The target is an Hpt domain-containing protein from Aliiroseovarius. Its binding site is a largely helical surface, where exposed hydrophobic side chains lie alongside polar and basic ones.

Target sequence: MESTDHTALNDAIISIQAKYLRSLDQHLEHFSNLLTCIDTDQEAAHAIVKIKERAHRIYGLAGTIGLEQLGENAKQVEITAAKLDQATTKSRAQSEELASLVEGLLDYIKDLQHSYLGPSDLLP

The starting design was a helical minibinder of 91 residues, which met the site with its first two helices.

Starting sequence: KKKKIRKKIARAIQLLQAIIAQLKKGGGGSDADEKRIKRLAEKIASLIQKIEEEEDDDDDEEEEEIIEEMDDLIDEIEDFLESIRRRRRRA

The two are predicted to dock like this:
């Protein structure tokens, strides 16, 4: 009886986490596209702002849901993008740092999706 | 804009987690409490999906409807938390 109560209560938060992680598929695609835009002088400024905004969206919710490391990874992307957005001259080193952080964030999201959205979530 | 909606989702989740913590402290919830938590979590998850699927947007009227739905949901969760607190004061 008591173990069932704990399982049901924990399942509620886990189900929110899983649904949120599934919703991040569009973020993965958008970040991948934005990474190709960073290398283009005409598109870089816009891409940096969009990366900042999308990372902020993830940071704003991930920690509250209980995905603390996801939130921290997104925060580092947001901070780095904001710093680059404000720079008068955008250095190649800062752009490469941002791209690396975005790649790390995407890899981490994919790892979480694999852990949370196992075949049993997809079958019934 | 969408920042407001995300803050409301975060608020709803924080409140639901507070309810869960209170019920665990009190030795677990009743069957009715668990069903209510499950339904509320499903509503939150559905709203998250709606918001994350919408791009930066097209339709302010649809956003206002989502905000109203979130406000109603937050009110439901706050009422639930208050009812749990009243039960503990009487005990």
């Amino acid at each position: 009886m008591e173990s069932t109560d704990h399982t049901a209560l924990n399942d509620a938060i886990i189900s929110i986490q899983a649904k949120y992680l599934r919703s991040l598929d569009q973020h993965l695609e958008h970040f991948s596209n934005l990474l190709t835009c960073i290398d283009t002088d005409q598109e870089a400024a816009h891409a940096i702002v969009k990366i900042k905004e999308r990372a902020h969206r993830i940071y704003g919710l991930a920690g509250t849901i209980g995905l603390e490391q996801l939130g921290e990874n997104a925060k580092q992307v947001e901070i780095t993008a904001a710093k680059l957005d404000q720079a008068t001259t955008k250095s190649r080193a800062q752009s490469e740092e941002l791209a690396s952080l975005v790649e790390g964030l995407l890899d981490y999201i994919k790892d979480l999706q694999h852990s949370y959205l196992g075949p049993s979530d997809l079958l019934p | 804009k969408k920042k407001k909606i995300r803050k409301k989702i975060a608020r709803a989740i924080q409140l639901l987690q507070a309810i869960i913590a209170q019920l665990k402290k009190g030795g677990g919830g009743s069957d009715a409490d668990e069903k209510r938590i499950k339904r509320l979590a499903e509503k939150i998850a559905s709203l998250i999906q709606k918001i994350e699927e919408e791009e930066d947007d097209d339709d302010d009227e649809e956003e206002e409807e989502i905000i109203e739905e979130m406000d109603d949901l937050i009110d439901e969760i706050e009422d639930f938390l208050e009812s749990i607190r009243r039960r503990r004061r009487r005990a």

All structures and binding effects described here were computed, not measured, and may be mistaken.

The first trial combined R6I, I37V and D56E. Binder R6 lay against the like-charged target R57, I37 grazed target L9 and A12, and D56 had no steady contact. The combination was predicted to be beneficial and became the baseline. I6 packed on target G60 and L61, V37 settled on target L9, and E56 brushed target Q26 and H30. Relief of charge repulsion was a plausible reason, although no mutation was tested alone.

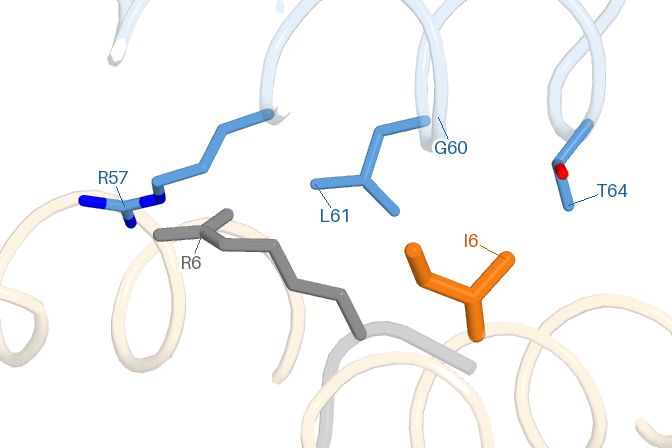
R6I near target R57, G60, L61 and T64, with the old side chain gray, the new one orange and target residues blue. Throughout, dashed lines are the polar contacts of just the one model drawn; the text goes by what most predictions agree on, which may be fewer bonds.

Next came I6L, L23Y and E52N. Binder I6 touched target G60 and L61, and L23 touched target L9. E52 packed on target Y20 and S23, hydrogen-bonded to H27 and formed a salt bridge with R57. This variant ranked lower and was dropped. L6 retained L61 and Y23 retained L9, but N52 held only a hydrogen bond to S23. Losing the acid may have mattered, as may the lapse of a hydrogen bond from binder K24 to target N10.

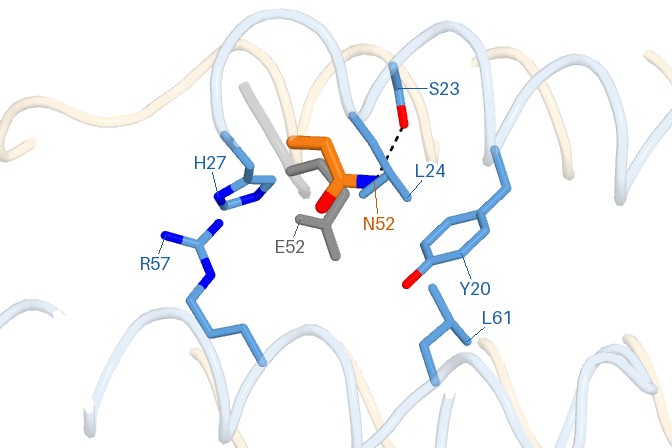
E52N among target Y20, S23, H27 and R57.

I6T, K24V and A41V altered both binding helices. Binder I6 rested on target G60 and L61, K24 engaged target L9 and N10, and A41 faced target A12 and I16. The calculation strongly disfavored the set. No reliable bound structure emerged, so the loss could not be traced to particular contacts.

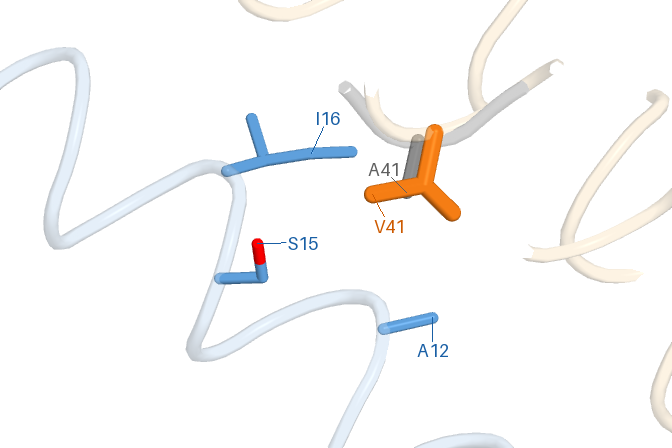
A41V beside target A12, S15 and I16.

E52R reversed the charge of the binder residue that paired with target H27 and R57. It was predicted to be highly deleterious, and its placement on the target was uncertain. An arginine here would probably repel the R57 that glutamate had attracted.

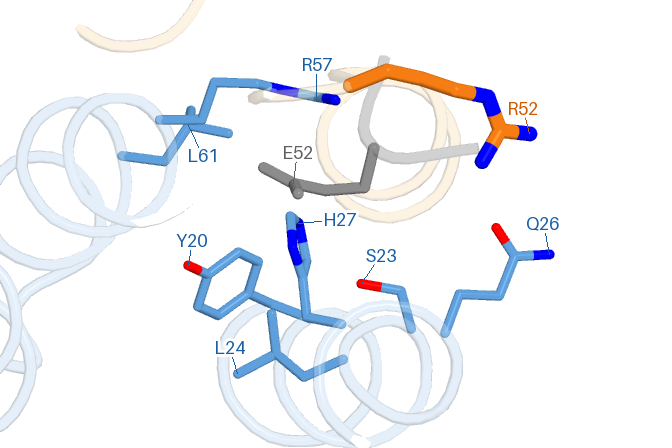
E52R, laid onto the baseline's pose, near target S23, H27 and R57.

In helix 1, I13F enlarged a binder side chain that touched target I65. The variant was a better predicted binder and replaced the baseline. F13 reached target I13, I16 and T64 as well as I65. The ring apparently spanned a hydrophobic patch that isoleucine had only partly covered, and this single mutation accounted for the gain.

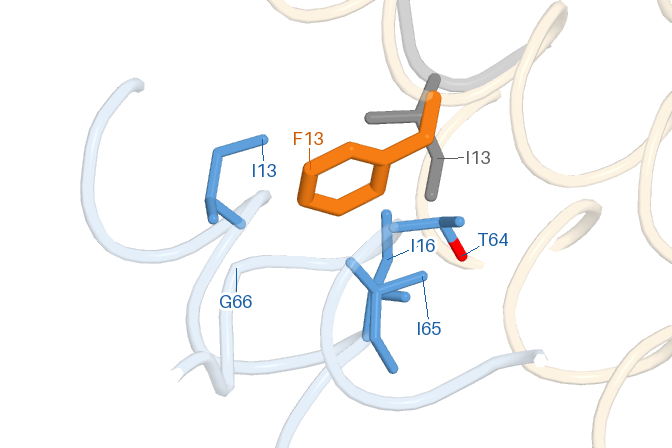
Binder I13F against target I13, I16, T64 and I65.

A41L was then paired with E52N. Binder A41 sat against target A12 and I16, while E52 contacted target Y20, S23 and H27. The pair ranked far worse and gave no dependable model of the complex. Crowding at position 41, loss of charge at position 52, or both could have been responsible.

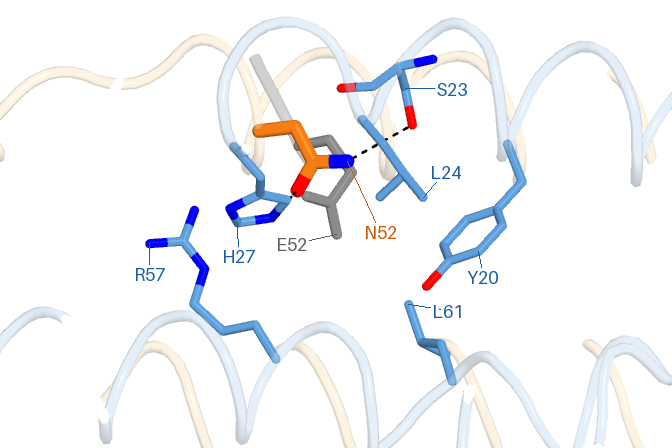
E52N near target Y20, S23, H27 and R57.

The following trial made F13A, L23K and E55F. Binder F13 covered the patch around target I16 and I65, L23 lay on target L9, and E55 formed salt bridges with target R54 and R57. The result was a much poorer predicted binder. A13 only skimmed T64 and I65, K23 stayed on L9, and F55 leaned on R57 with no charge to offer. Uncovering the hydrophobic patch likely contributed, though the other mutations could also have done so.

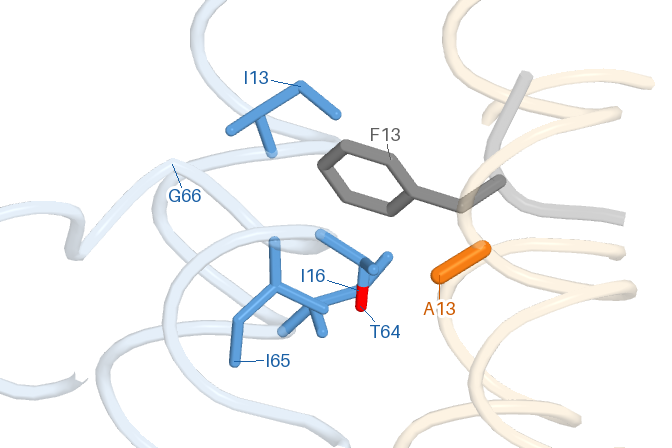
F13A opposite target I13, I16, T64 and I65.

L23W, A45S and E56D were tried together. Binder L23 contacted target L9, A45 contacted target I16 and K19, and E56 had by now formed a salt bridge with target R57. The calculation disfavored this combination. W23 still met L9, but S45 kept only K19, and D56 lost steady contact. Serine may have suited the nonpolar surface less well, and the shorter acid perhaps fell short of R57.

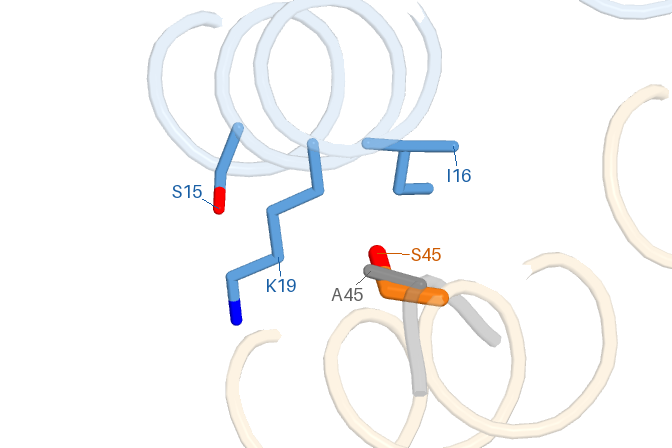
A45S beside target S15, I16 and K19.

A41F put an aromatic ring where the binder's methyl group met target A12 and I16. It ranked far lower, with no trustworthy bound arrangement. The helices probably approached too closely here to admit a ring, an interpretation consistent with the earlier variants carrying valine or leucine.

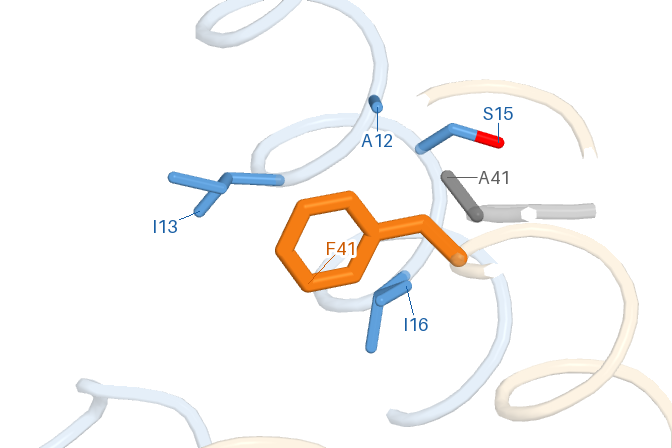
A41F facing target A12, I13, S15 and I16.

E52K replaced the binder glutamate that packed on target Y20 and S23 and hydrogen-bonded to H27. The prediction was strongly deleterious. K52 made only glancing contact with target S23, H27 and R57. Like arginine, it brought positive charge to a region that seemed to prefer an acid.

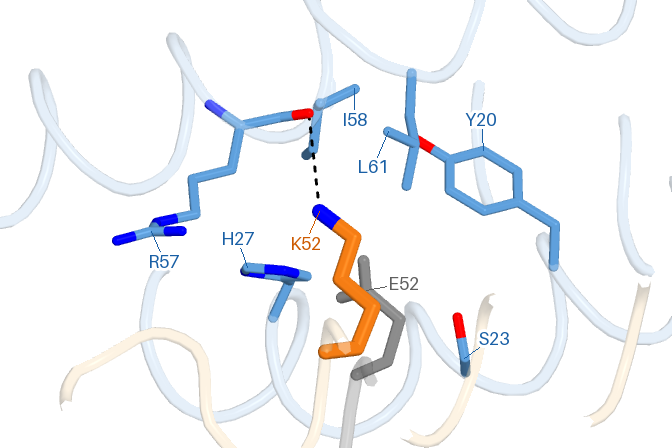
E52K near target Y20, S23, H27 and R57.

K3A and R89A removed basic side chains from binder helices 1 and 3, neither in steady contact with the target. They were predicted to be neutral and were not kept. The alanines also stayed clear of the target, which probably explained the lack of effect.

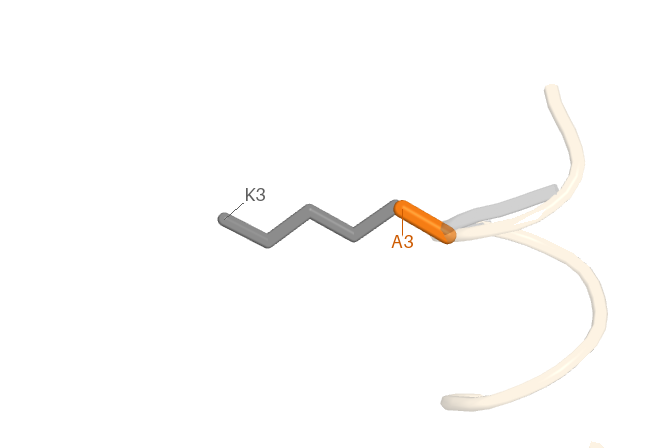
K3A, with no target residue close enough to be drawn.

F13M and K24L followed. Binder F13 packed on target I13, I16, T64 and I65, while K24 touched target H6 and hydrogen-bonded to N10. The variant ranked about level with the baseline, which stayed in place. M13 preserved all but the T64 contact, and L24 traded the hydrogen bond for packing on target H6 and L9. A long nonpolar chain seemed able to stand in for the ring, at least in this pairing.

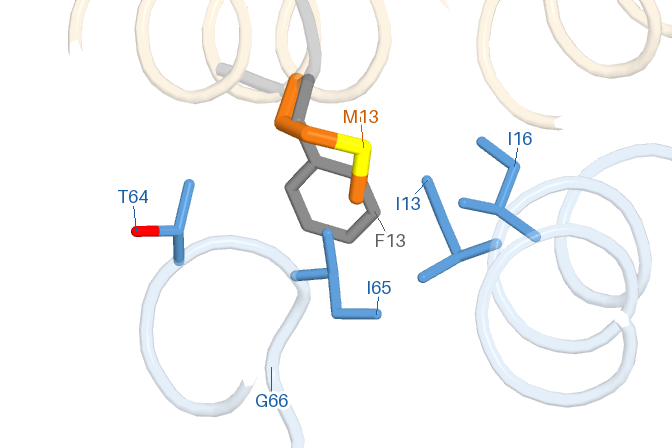
F13M against target I13, I16, T64 and I65.

I9L was combined with E55Q. Binder I9 lay on target L61, and E55 paired with target R54 and R57. The calculation favored the variant, making it the baseline. L9 moved onto target T64, and Q55 hydrogen-bonded to R57. Binder I48 also gained contact with target I65, and binder I51 with target L61. Improved packing may have contributed, and the salt bridges from position 55 appeared dispensable in this setting.

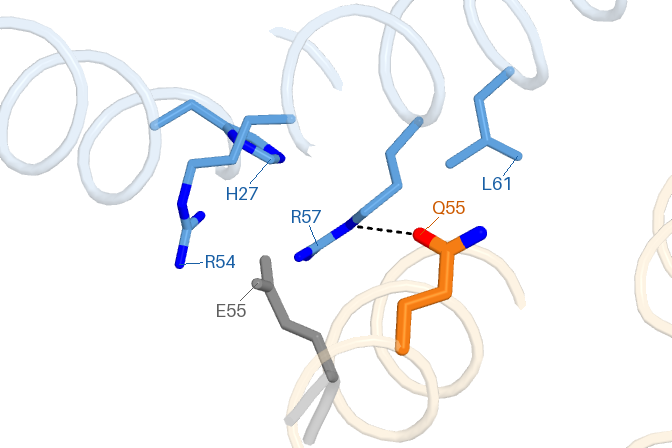
E55Q near target H27, R54 and R57.

F13W further enlarged the binder ring resting on target I13, I16 and I65. Its predicted effect was neutral, so phenylalanine was retained. W13 kept those partners and reached target Q17, while binder L16 met target I13. The additional contact brought no evident benefit, perhaps because phenylalanine already covered the useful surface.

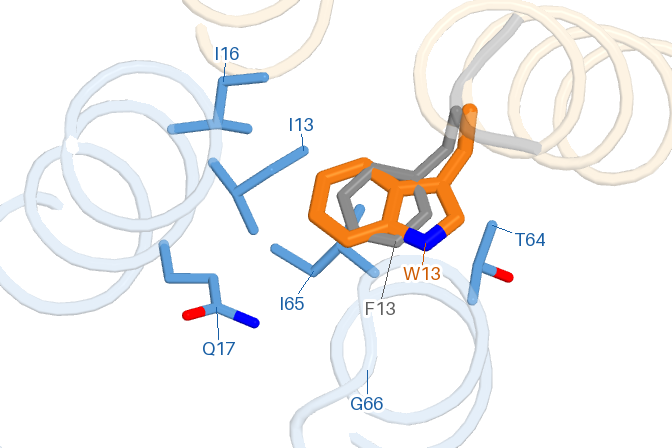
F13W among target I13, I16, Q17 and I65.

I48T, Q49L and E52D clustered in helix 2. Binder I48 touched target Y20 and I65, Q49 touched target K19, and E52 hydrogen-bonded to target H27 and packed on L61. This design ranked higher and was carried forward. T48 and L49 kept their predecessors' partners. D52 did too, adding a salt bridge and a backbone hydrogen bond with target R57, although the hydrogen bond from binder Q55 to R57 disappeared. The shorter acid may have fitted better, but its share of the gain was not isolated.

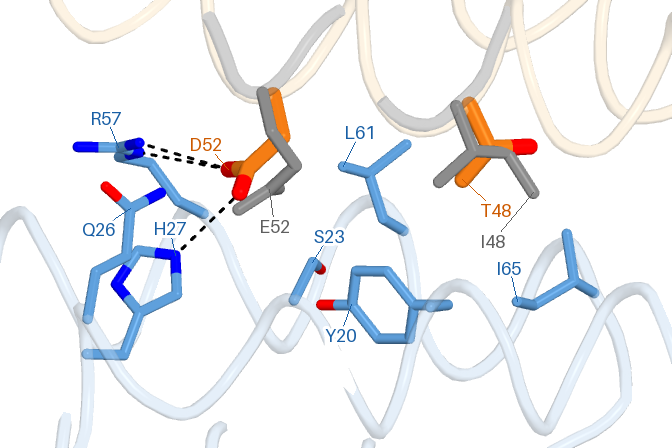
E52D and I48T near target Y20, H27, R57, L61 and I65.

D52N exchanged the binder carboxylate linking target H27 and R57 for an amide of nearly the same size. It was strongly disfavored by the calculation. N52 packed on target L61 but lost its bonds to H27 and R57. Because the shape hardly changed, this comparison gave the clearest indication that negative charge mattered here.

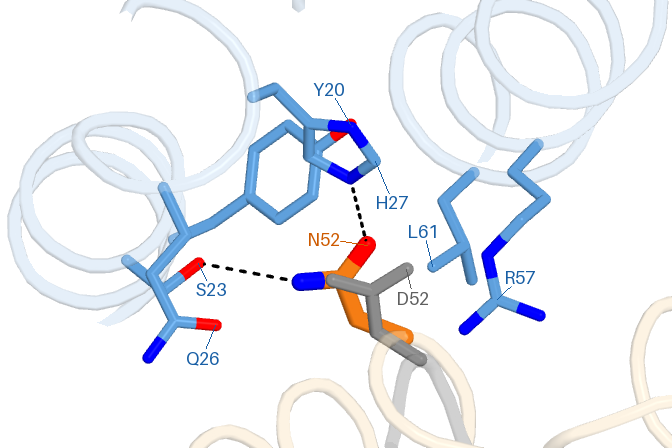
D52N near target H27, R57 and L61.

G29A and D31P altered a binder loop and the start of helix 2, where neither original residue had steady target contact. The ranking was essentially unchanged, and the mutations were set aside. A29 touched target L9 while binder E34 lost that contact, and P31 remained unengaged. The small rearrangement may simply have balanced out.

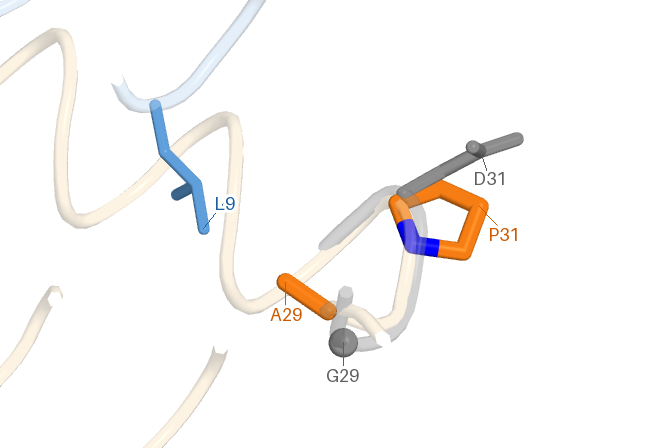
G29A and D31P with target L9.

The best design carried R6I, I9L, I13F, I37V, I48T, Q49L, E52D, E55Q and D56E. It was a far better predicted binder than the starting design, and its interface was modelled with confidence.

Final sequence: KKKKIIKKLARAFQLLQAIIAQLKKGGGGSDADEKRVKRLAEKIASLTLKIDEEQEDDDDEEEEEIIEEMDDLIDEIEDFLESIRRRRRRA

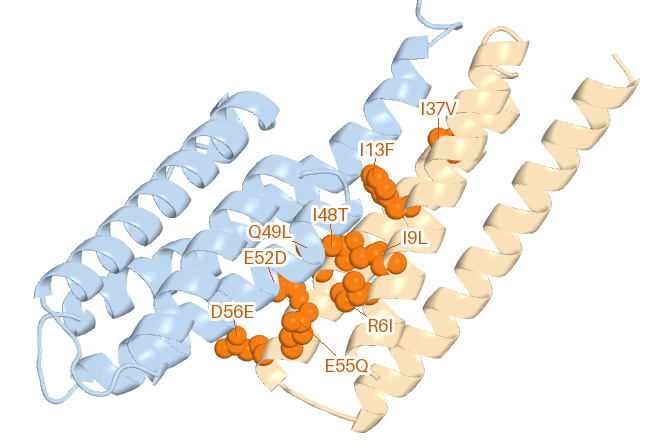
The final complex, with the target pale blue, the binder pale orange and side chains that differ from the start shown as orange spheres.

The predictions favored an acid at binder position 52, facing target H27 and R57, and a large hydrophobic side chain at binder position 13, covering target I13, I16 and I65. Phenylalanine served there, and tryptophan or methionine offered no advance. Binder position 41, against target A12 and I16, appeared to need a residue as small as alanine. With less direct evidence, the calculations supported nonpolar residues at binder positions 6 and 9 near target L61 and T64, alanine at 45, and glutamate at 56 within reach of target R54 and R57. They argued most clearly against an amide or a positive charge at binder position 52 and bulk at 41, and more tentatively against a small side chain at 13.